Biochemist: The target is a bacterial fluoroacetyl-CoA-specific thioesterase-like domain-containing protein: MSIAIGTKGRADALVMEENTAAAVGSGSLSVFATPSLAALMERAAVEALAPYLAEGESSVGTSLSIAHDAATPVGMTVWAEAEVTTVDRRKISFTVRAFDSAGQIGSGTHERFLVDAAKFTAKAQSRKGT

The starting nanobody, numbered sequentially along its chain, is: QVQLQESGGGLVAAGGSLRLSCAASGNISSFYAMGWYRQAPGKERELVASIMSWGSAVYADSVKGRFTISRDNAKNTVYLAMASLKPEDTAVYYCAALLQPRPGKPRLRPENMDYWGQGTQVTVSS

Here is the predicted structure of the unmutated complex.
């Protein structure tokens, strides 16, 4: 299957103490952390690609640029949507957006590369020997 | 337990159209994916089209532009509209559902689907 431009993915999360800025060390407040939003947006992009991946294939994030415009407190649900905007061989680009029940909380762009999981992991492990 | 029942198969001339239906006994809005697979004689079962819980559809390259998957959550039914049918589309068509994805597993491989229908024959004559 070929990845289509406009392919979408989604990921949801409950805001909990462990994904707040205070808990992850990205700030002092008990609100959904910006790093947690980044991870959620990456998960949405992973889900956009997941239907197209064969056994042994994966993707890795290579860039992520986001704005986090609203704070979401513990107890609310947040979700992210990713949309494929370009496909250049193994390089896949996305727009990403995120929401809570009160509206949009963030937006940005993301890039991922399709990889062979075993080869990528082995190459990463070889860094230990340099 | 989820039960899936296909309908709408039959014999159709090349260039013709059919619409398959898959009625589910469970609440399909909670499923990660539902889709259509096909198996021709002597071949392995292959994905035709799937619709994800967030509404995104994926298609086999061989059916893109000819087939459209859709769903009606109120009726707990998934549809496959097949147009411009070719003799090579002849197969048994199966409905399948995946309730929750398994970490590290391909989402839509036949061996990773949780529930299957009984299948409906589609025959395209030349």
């Amino acid at each position: 299957m070929s990845i289509a431009i406009g392919t979408k993915g989604r990921a949801d999360a409950l805001v909990m103490e462990e994904n707040t800025a205070a808990a992850v060390g990205s700030g002092s407040l008990s609100v959904f952390a910006t790093p947690s939003l980044a991870a959620l947006m990456e998960r949405a992009a992973v889900e956009a690609l997941a239907p197209y991946l064969a056994e042994g294939e994966s993707s890795v994030g290579t860039s992520l640029s986001i704005a986090h415009d609203a704070a979401t407190p513990v107890g609310m649900t947040v979700w992210a949507e990713a949309e494929v905007t370009t496909v250049d061989r193994r390089k896949i680009s996305f727009t990403v957006r995120a929401f809570d029940s009160a509206g949009q909380i963030g937006s940005g762009t993301h890039e991922r590369f399709l990889v062979d999981a075993a080869k990528f992991t082995a190459k990463a492990q070889s860094r230990k020997g340099t | 337990q989820v039960q899936l029942q296909e309908s709408g198969g039959g014999l159709v001339a090349a260039g013709g159209s059919l619409r398959l239906s898959c009625a589910a006994s469970g609440n399909i809005s909670s499923f990660y994916a539902m889709g259509w697979y096909r198996q021709a004689p002597g071949k392995e079962r292959e994905l035709v089209a799937s619709i994800m819980s967030w509404g995104s559809a994926v298609y086999a390259d061989s059916v893109k532009g000819r087939f459209t998957i859709s769903r009606d959550n109120a009726k707990n039914t998934v549809y496959l509209a097949m147009a411009s049918l070719k003799p090579e589309d002849t197969a048994v068509y199966y409905c399948a559902a995946l309730l929750q994805p398994r970490p590290g597993k391909p989402r839509l491989r036949p061996e990773n689907m949780d529930y299957w229908g009984q299948g409906t024959q589609v025959t395209v004559s030349s």

Structural biologist: None of these binders has been made or tested, so all structures and binding effects are predictions.

Biochemist: What does Y59E+R107K do to the nanobody?

Structural biologist: Predicted affinity is much lower, and no reliable pose emerges. Originally, Tyr59 in CDR2 only grazes target Met1, while Arg107 in CDR3 forms a salt bridge with target Glu47 and rests on Ala50. Lysine keeps the charge but lacks arginine's reach, and glutamate replaces an aromatic ring with a charge; either could matter. The starting design remains the incumbent.

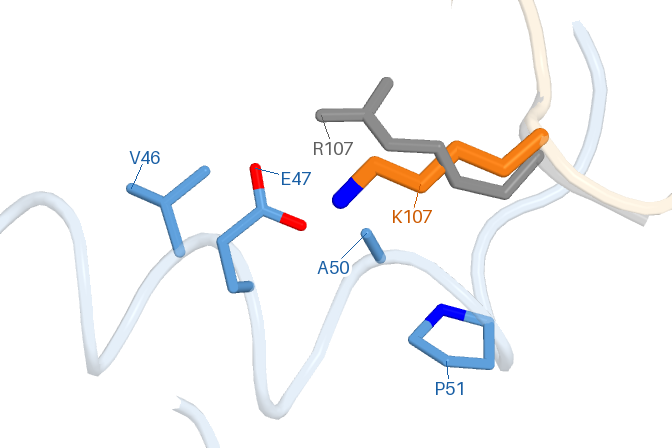
R107K, overlaid on the earlier pose, with the old side chain gray, the new one orange and target Glu47, Ala50 and Pro51 blue. Here and below, any dashes link polar atoms that lie close in one sampled model; a bond that most other predictions lack is treated as absent in the text.

Biochemist: And S56Q+G104V?

Structural biologist: This is expected to enhance affinity, and the variant becomes the incumbent. Ser56 in CDR2 hardly reaches the target's strand at Thr7 and Lys8. The longer Gln56 lies against Thr7 and hydrogen-bonds to the Lys8 backbone. CDR3 position 104 makes no lasting contact as glycine or valine, so glutamine is the likelier contributor, though valine could affect the loop's shape.

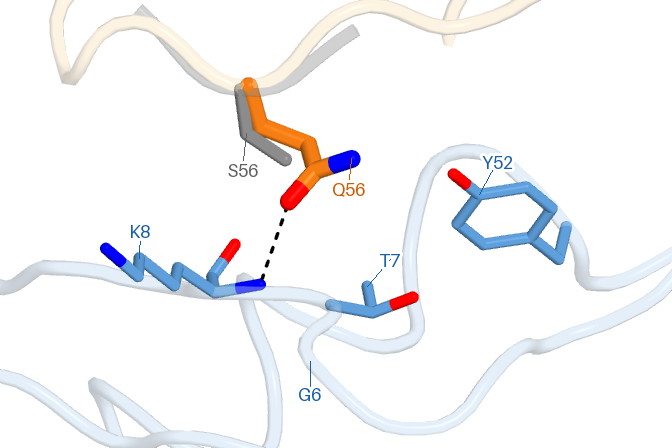
S56Q beside target Thr7, Lys8 and Tyr52.

Biochemist: What happens with V58P+R107L?

Structural biologist: Predicted affinity is much higher, so both changes carry forward. Pro58 keeps valine's contacts with target Met1, Pro51 and Tyr52, and may stiffen CDR2. Leu107 gives up the salt bridge but covers target Pro51 as well as Ala50, a nonpolar helical patch that plausibly suits leucine. The binder's Gln56 also gains a hydrogen bond to target Tyr52. I can't divide the credit between the changes.

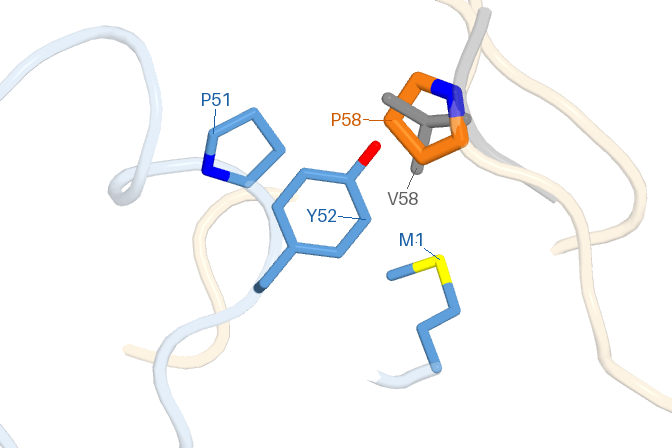
V58P beside target Met1, Pro51 and Tyr52.

Biochemist: How about M52Y+Q56N, both in CDR2?

Structural biologist: The pair is expected to reduce affinity sharply, and the pose becomes uncertain. The incumbent's flexible Met52 sits on target Pro51, where a rigid tyrosine may not fit. Asparagine also shortens the reach at position 56. The incumbent stays.

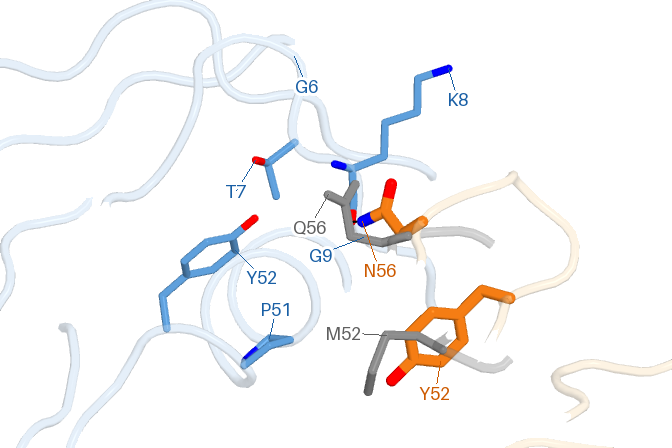
M52Y+Q56N near target Thr7, Lys8, Pro51 and Tyr52.

Biochemist: And Q56N+K105R?

Structural biologist: Predicted affinity is much lower here too. Asn56 keeps the hydrogen bond to target Tyr52 but loses both Thr7 and the Lys8 backbone. In CDR3, Arg105 leans on target Leu53 just as lysine does. That suggests the shorter amide is the main cost.

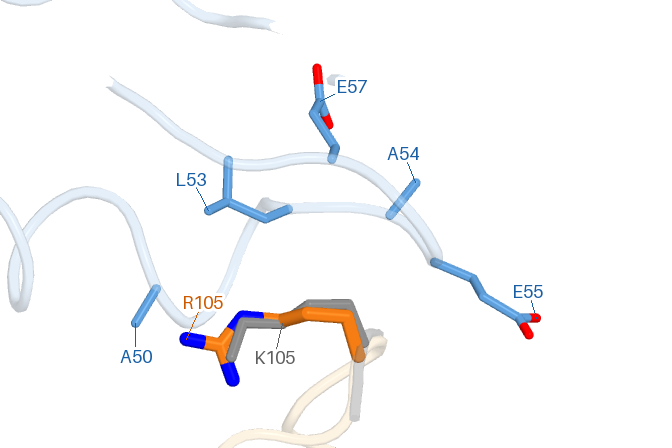
K105R near target Ala50, Leu53 and Glu55.

Biochemist: What does P58L+L107I give?

Structural biologist: Lower predicted affinity, so neither is kept. Both new side chains touch the same target residues as before. However, the binder's Gln56 loses its bond to target Tyr52, and Pro106 leaves target Glu55, although Lys105 gains a bond to the target's Glu57 backbone. Side-chain shape may matter by positioning the neighbors.

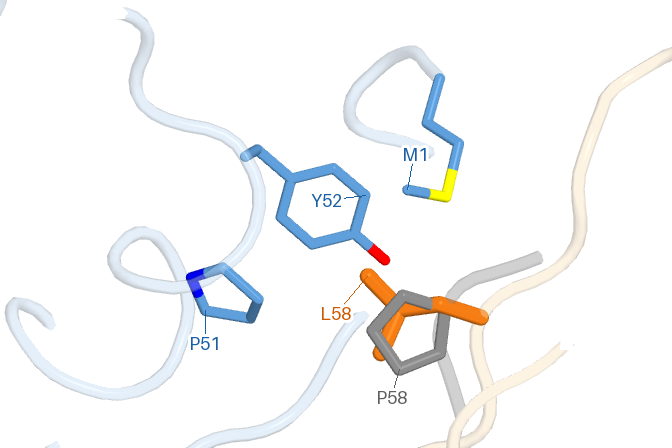
P58L beside target Met1, Pro51 and Tyr52.

Biochemist: How does Q56D+Y59L compare?

Structural biologist: It is expected to reduce affinity. Asp56 retains the hydrogen bonds to target Lys8 and Tyr52 but no longer lies against Thr7, and binder Pro106 slips off target Glu55. Leu59, like tyrosine, only brushes target Met1. Hydrogen bonds alone may not replace glutamine's fit, and the incumbent holds.

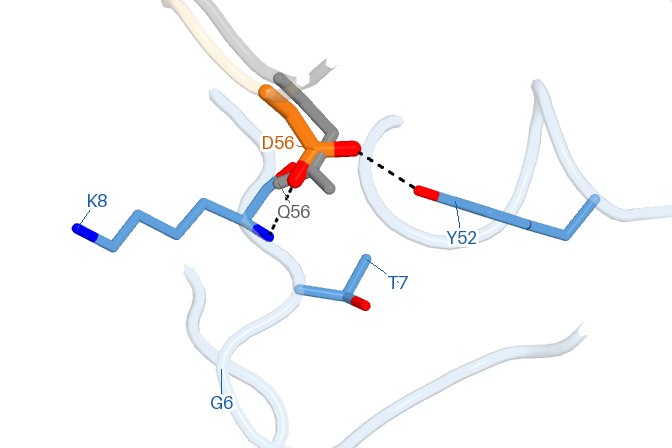
Q56D beside target Thr7, Lys8 and Tyr52.

Biochemist: Q56S+P58V restores two starting residues. What follows?

Structural biologist: Predicted affinity is far lower than the incumbent's. Ser56 loses both hydrogen bonds and scarcely meets the target strand, while Val58 keeps proline's partners. Binder Pro106 again loses target Glu55. Leu107 is still present, so it cannot sustain the predicted gain without this CDR2 pair.

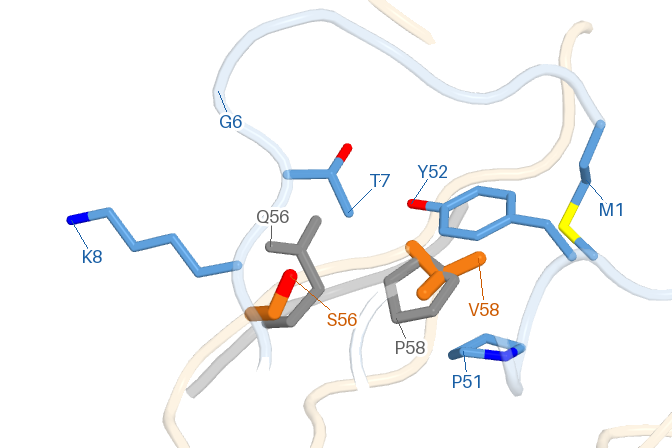
Q56S+P58V near target Met1, Thr7, Lys8, Pro51 and Tyr52.

Biochemist: What about Y59H+L107R?

Structural biologist: Much lower predicted affinity. Arg107 recovers the salt bridge to target Glu47 but gives up Pro51, and binder Arg109 pairs with target Glu55. His59 stays at the fringe, by target Met1. I infer that exposed charge pairs, which compete with water, are worth less here than nonpolar coverage, though histidine may share the blame.

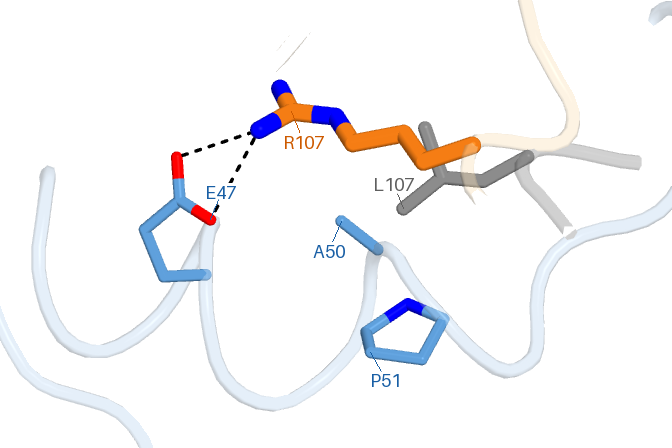
L107R beside target Glu47, Ala50 and Pro51.

Biochemist: And Y32F+K105R, spanning CDR1 and CDR3?

Structural biologist: Together they are expected to reduce affinity. Phe32 still rests on target Glu47 but lacks the hydroxyl that hydrogen-bonds to it. Arg105 adds target Ala50 to its Leu53 contact, while binder Pro58 loses target Met1. The missing hydrogen bond is a plausible cause, but both variants carrying Arg105 fare worse, so arginine isn't cleared.

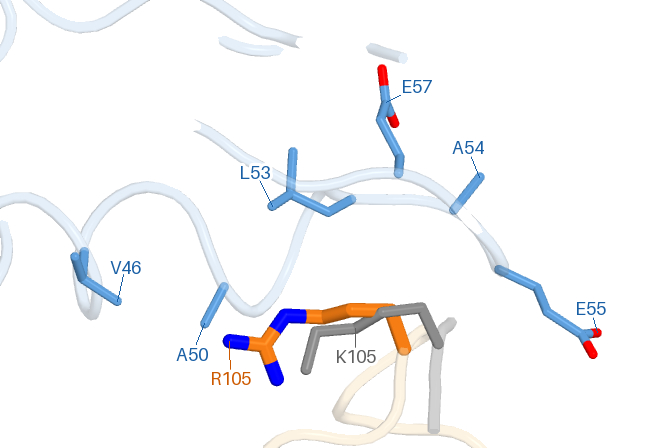
K105R near target Ala50, Leu53 and Glu57.

Biochemist: What comes of A57K+K105N?

Structural biologist: Predicted affinity is essentially unchanged, and the incumbent stays. Position 57 in CDR2 only skims target Tyr52, as alanine or lysine. Asn105 keeps target Leu53 and adds a hydrogen bond to the Glu57 backbone. Both positions seem to have some latitude, unless the effects cancel.

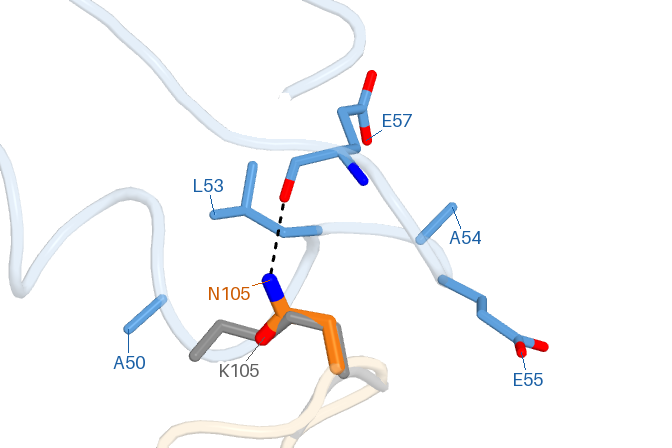
K105N near target Leu53 and Glu57.

Biochemist: And P106F+L108I, within CDR3?

Structural biologist: Predicted affinity is much lower, with no dependable pose. In the incumbent, Pro106 sits against target Glu55 and Leu108 makes only glancing contact with target Pro51. Replacing proline with a large aromatic, or moving leucine's branch toward the backbone, could distort the loop.

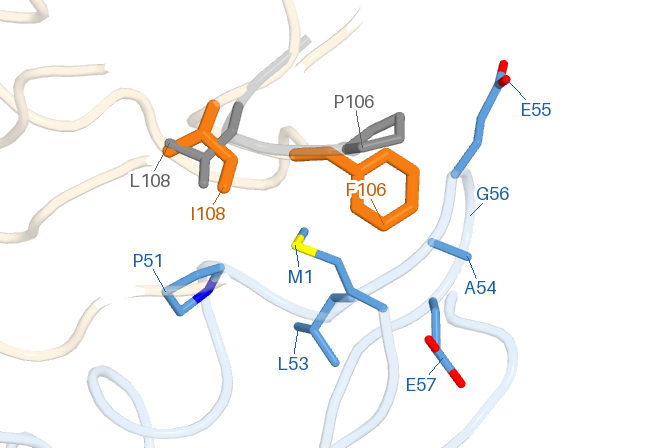
P106F+L108I, overlaid on the earlier pose, near target Pro51, Ala54 and Glu55.

Biochemist: What about smaller residues, P106G+L107S?

Structural biologist: They are expected to reduce affinity greatly. Gly106 leaves target Glu55, Ser107 hardly covers Ala50 and Pro51, and the binder's Lys105 loses target Leu53. New contacts from binder Leu108 and Arg109 don't compensate. The loop probably loses both rigidity and nonpolar surface.

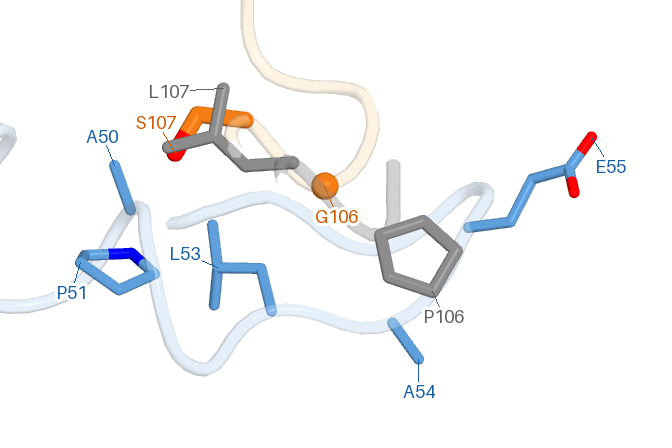
P106G+L107S near target Ala50, Pro51, Leu53 and Glu55.

Biochemist: How does W54L+L107Q fare?

Structural biologist: Predicted affinity is far lower, and the complex can't be placed with confidence. The incumbent's Trp54 in CDR2 spans target Lys8, Gly9, Arg10 and Glu47, and hydrogen-bonds to the Lys8 backbone. Leucine has neither that broad ring nor its donor, while Gln107 would put a polar group on a nonpolar patch. Either could be costly.

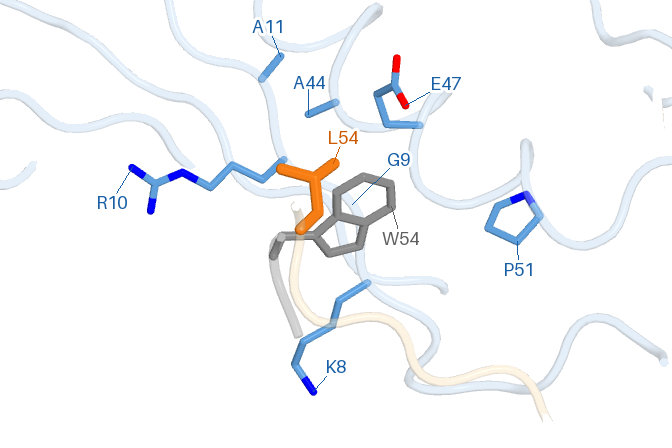
W54L, overlaid on the earlier pose, near target Lys8, Gly9, Arg10 and Glu47.

Biochemist: And M52A+P106I?

Structural biologist: This variant is expected to reduce affinity substantially, again without a trustworthy pose. Ala52 is probably too short to reach target Pro51 as methionine does, and Ile106 removes proline's backbone constraint beside target Glu55. Their effects can't be separated.

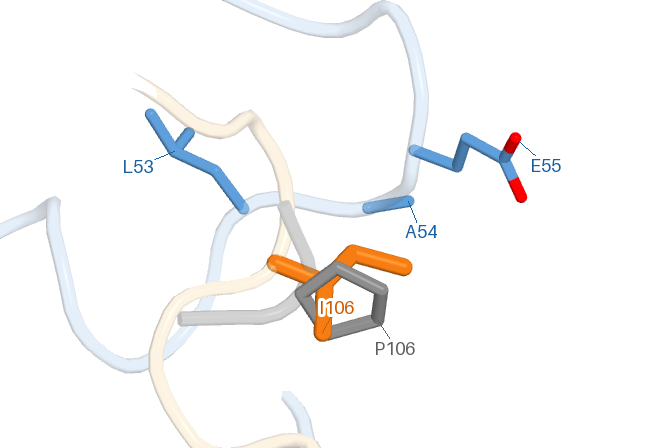
P106I, overlaid on the earlier pose, near target Leu53, Ala54 and Glu55.

Biochemist: What does Q56S+L107Y do?

Structural biologist: Predicted affinity is much lower, and the binding arrangement is unresolved. Serine presumably forfeits glutamine's contacts again, and tyrosine may be too bulky for leucine's place on target Ala50 and Pro51.

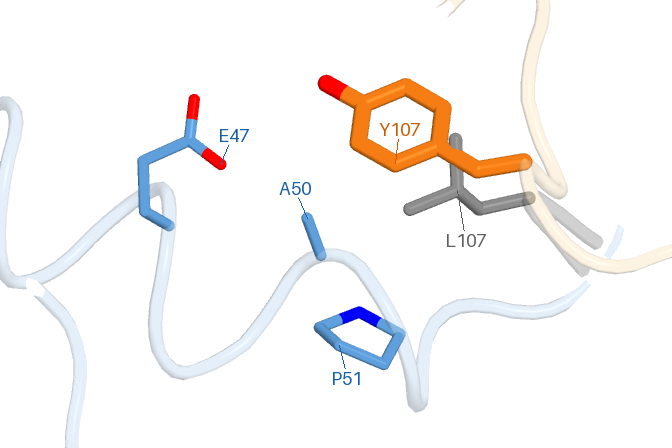
L107Y near target Glu47, Ala50 and Pro51.

Biochemist: Which design is best overall?

Structural biologist: The incumbent, carrying S56Q+V58P+G104V+R107L, has much higher predicted affinity than the start and a confidently modelled interface: QVQLQESGGGLVAAGGSLRLSCAASGNISSFYAMGWYRQAPGKERELVASIMSWGQAPYADSVKGRFTISRDNAKNTVYLAMASLKPEDTAVYYCAALLQPRPVKPLLRPENMDYWGQGTQVTVSS

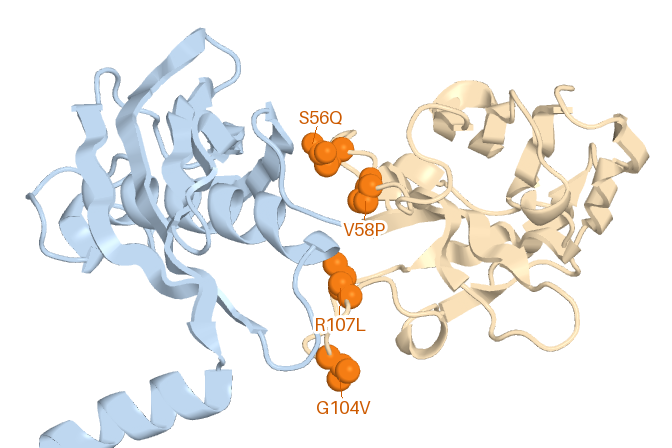
The final complex, with the target pale blue, the binder pale orange and side chains that differ from the start as orange spheres.

Biochemist: So what does this target want from a binder?

Structural biologist: The predictions favor snug nonpolar coverage around target Pro51, supplied by the binder's Met52, Pro58 and Leu107. Along the target strand, they favor a broad aromatic with a donor, Trp54, and an amide long enough to reach Thr7, Lys8 and Tyr52, Gln56. Binder Tyr32 offers a hydroxyl to target Glu47, and Pro106 holds CDR3 against target Glu55. Binder positions 57 and 105 appear more forgiving.

They disfavor shortening position 56, putting charged or polar residues at 107, even for a salt bridge, and replacing Met52, Trp54 or the prolines at 58 and 106. Because the changes come in pairs, each individual preference remains an inference.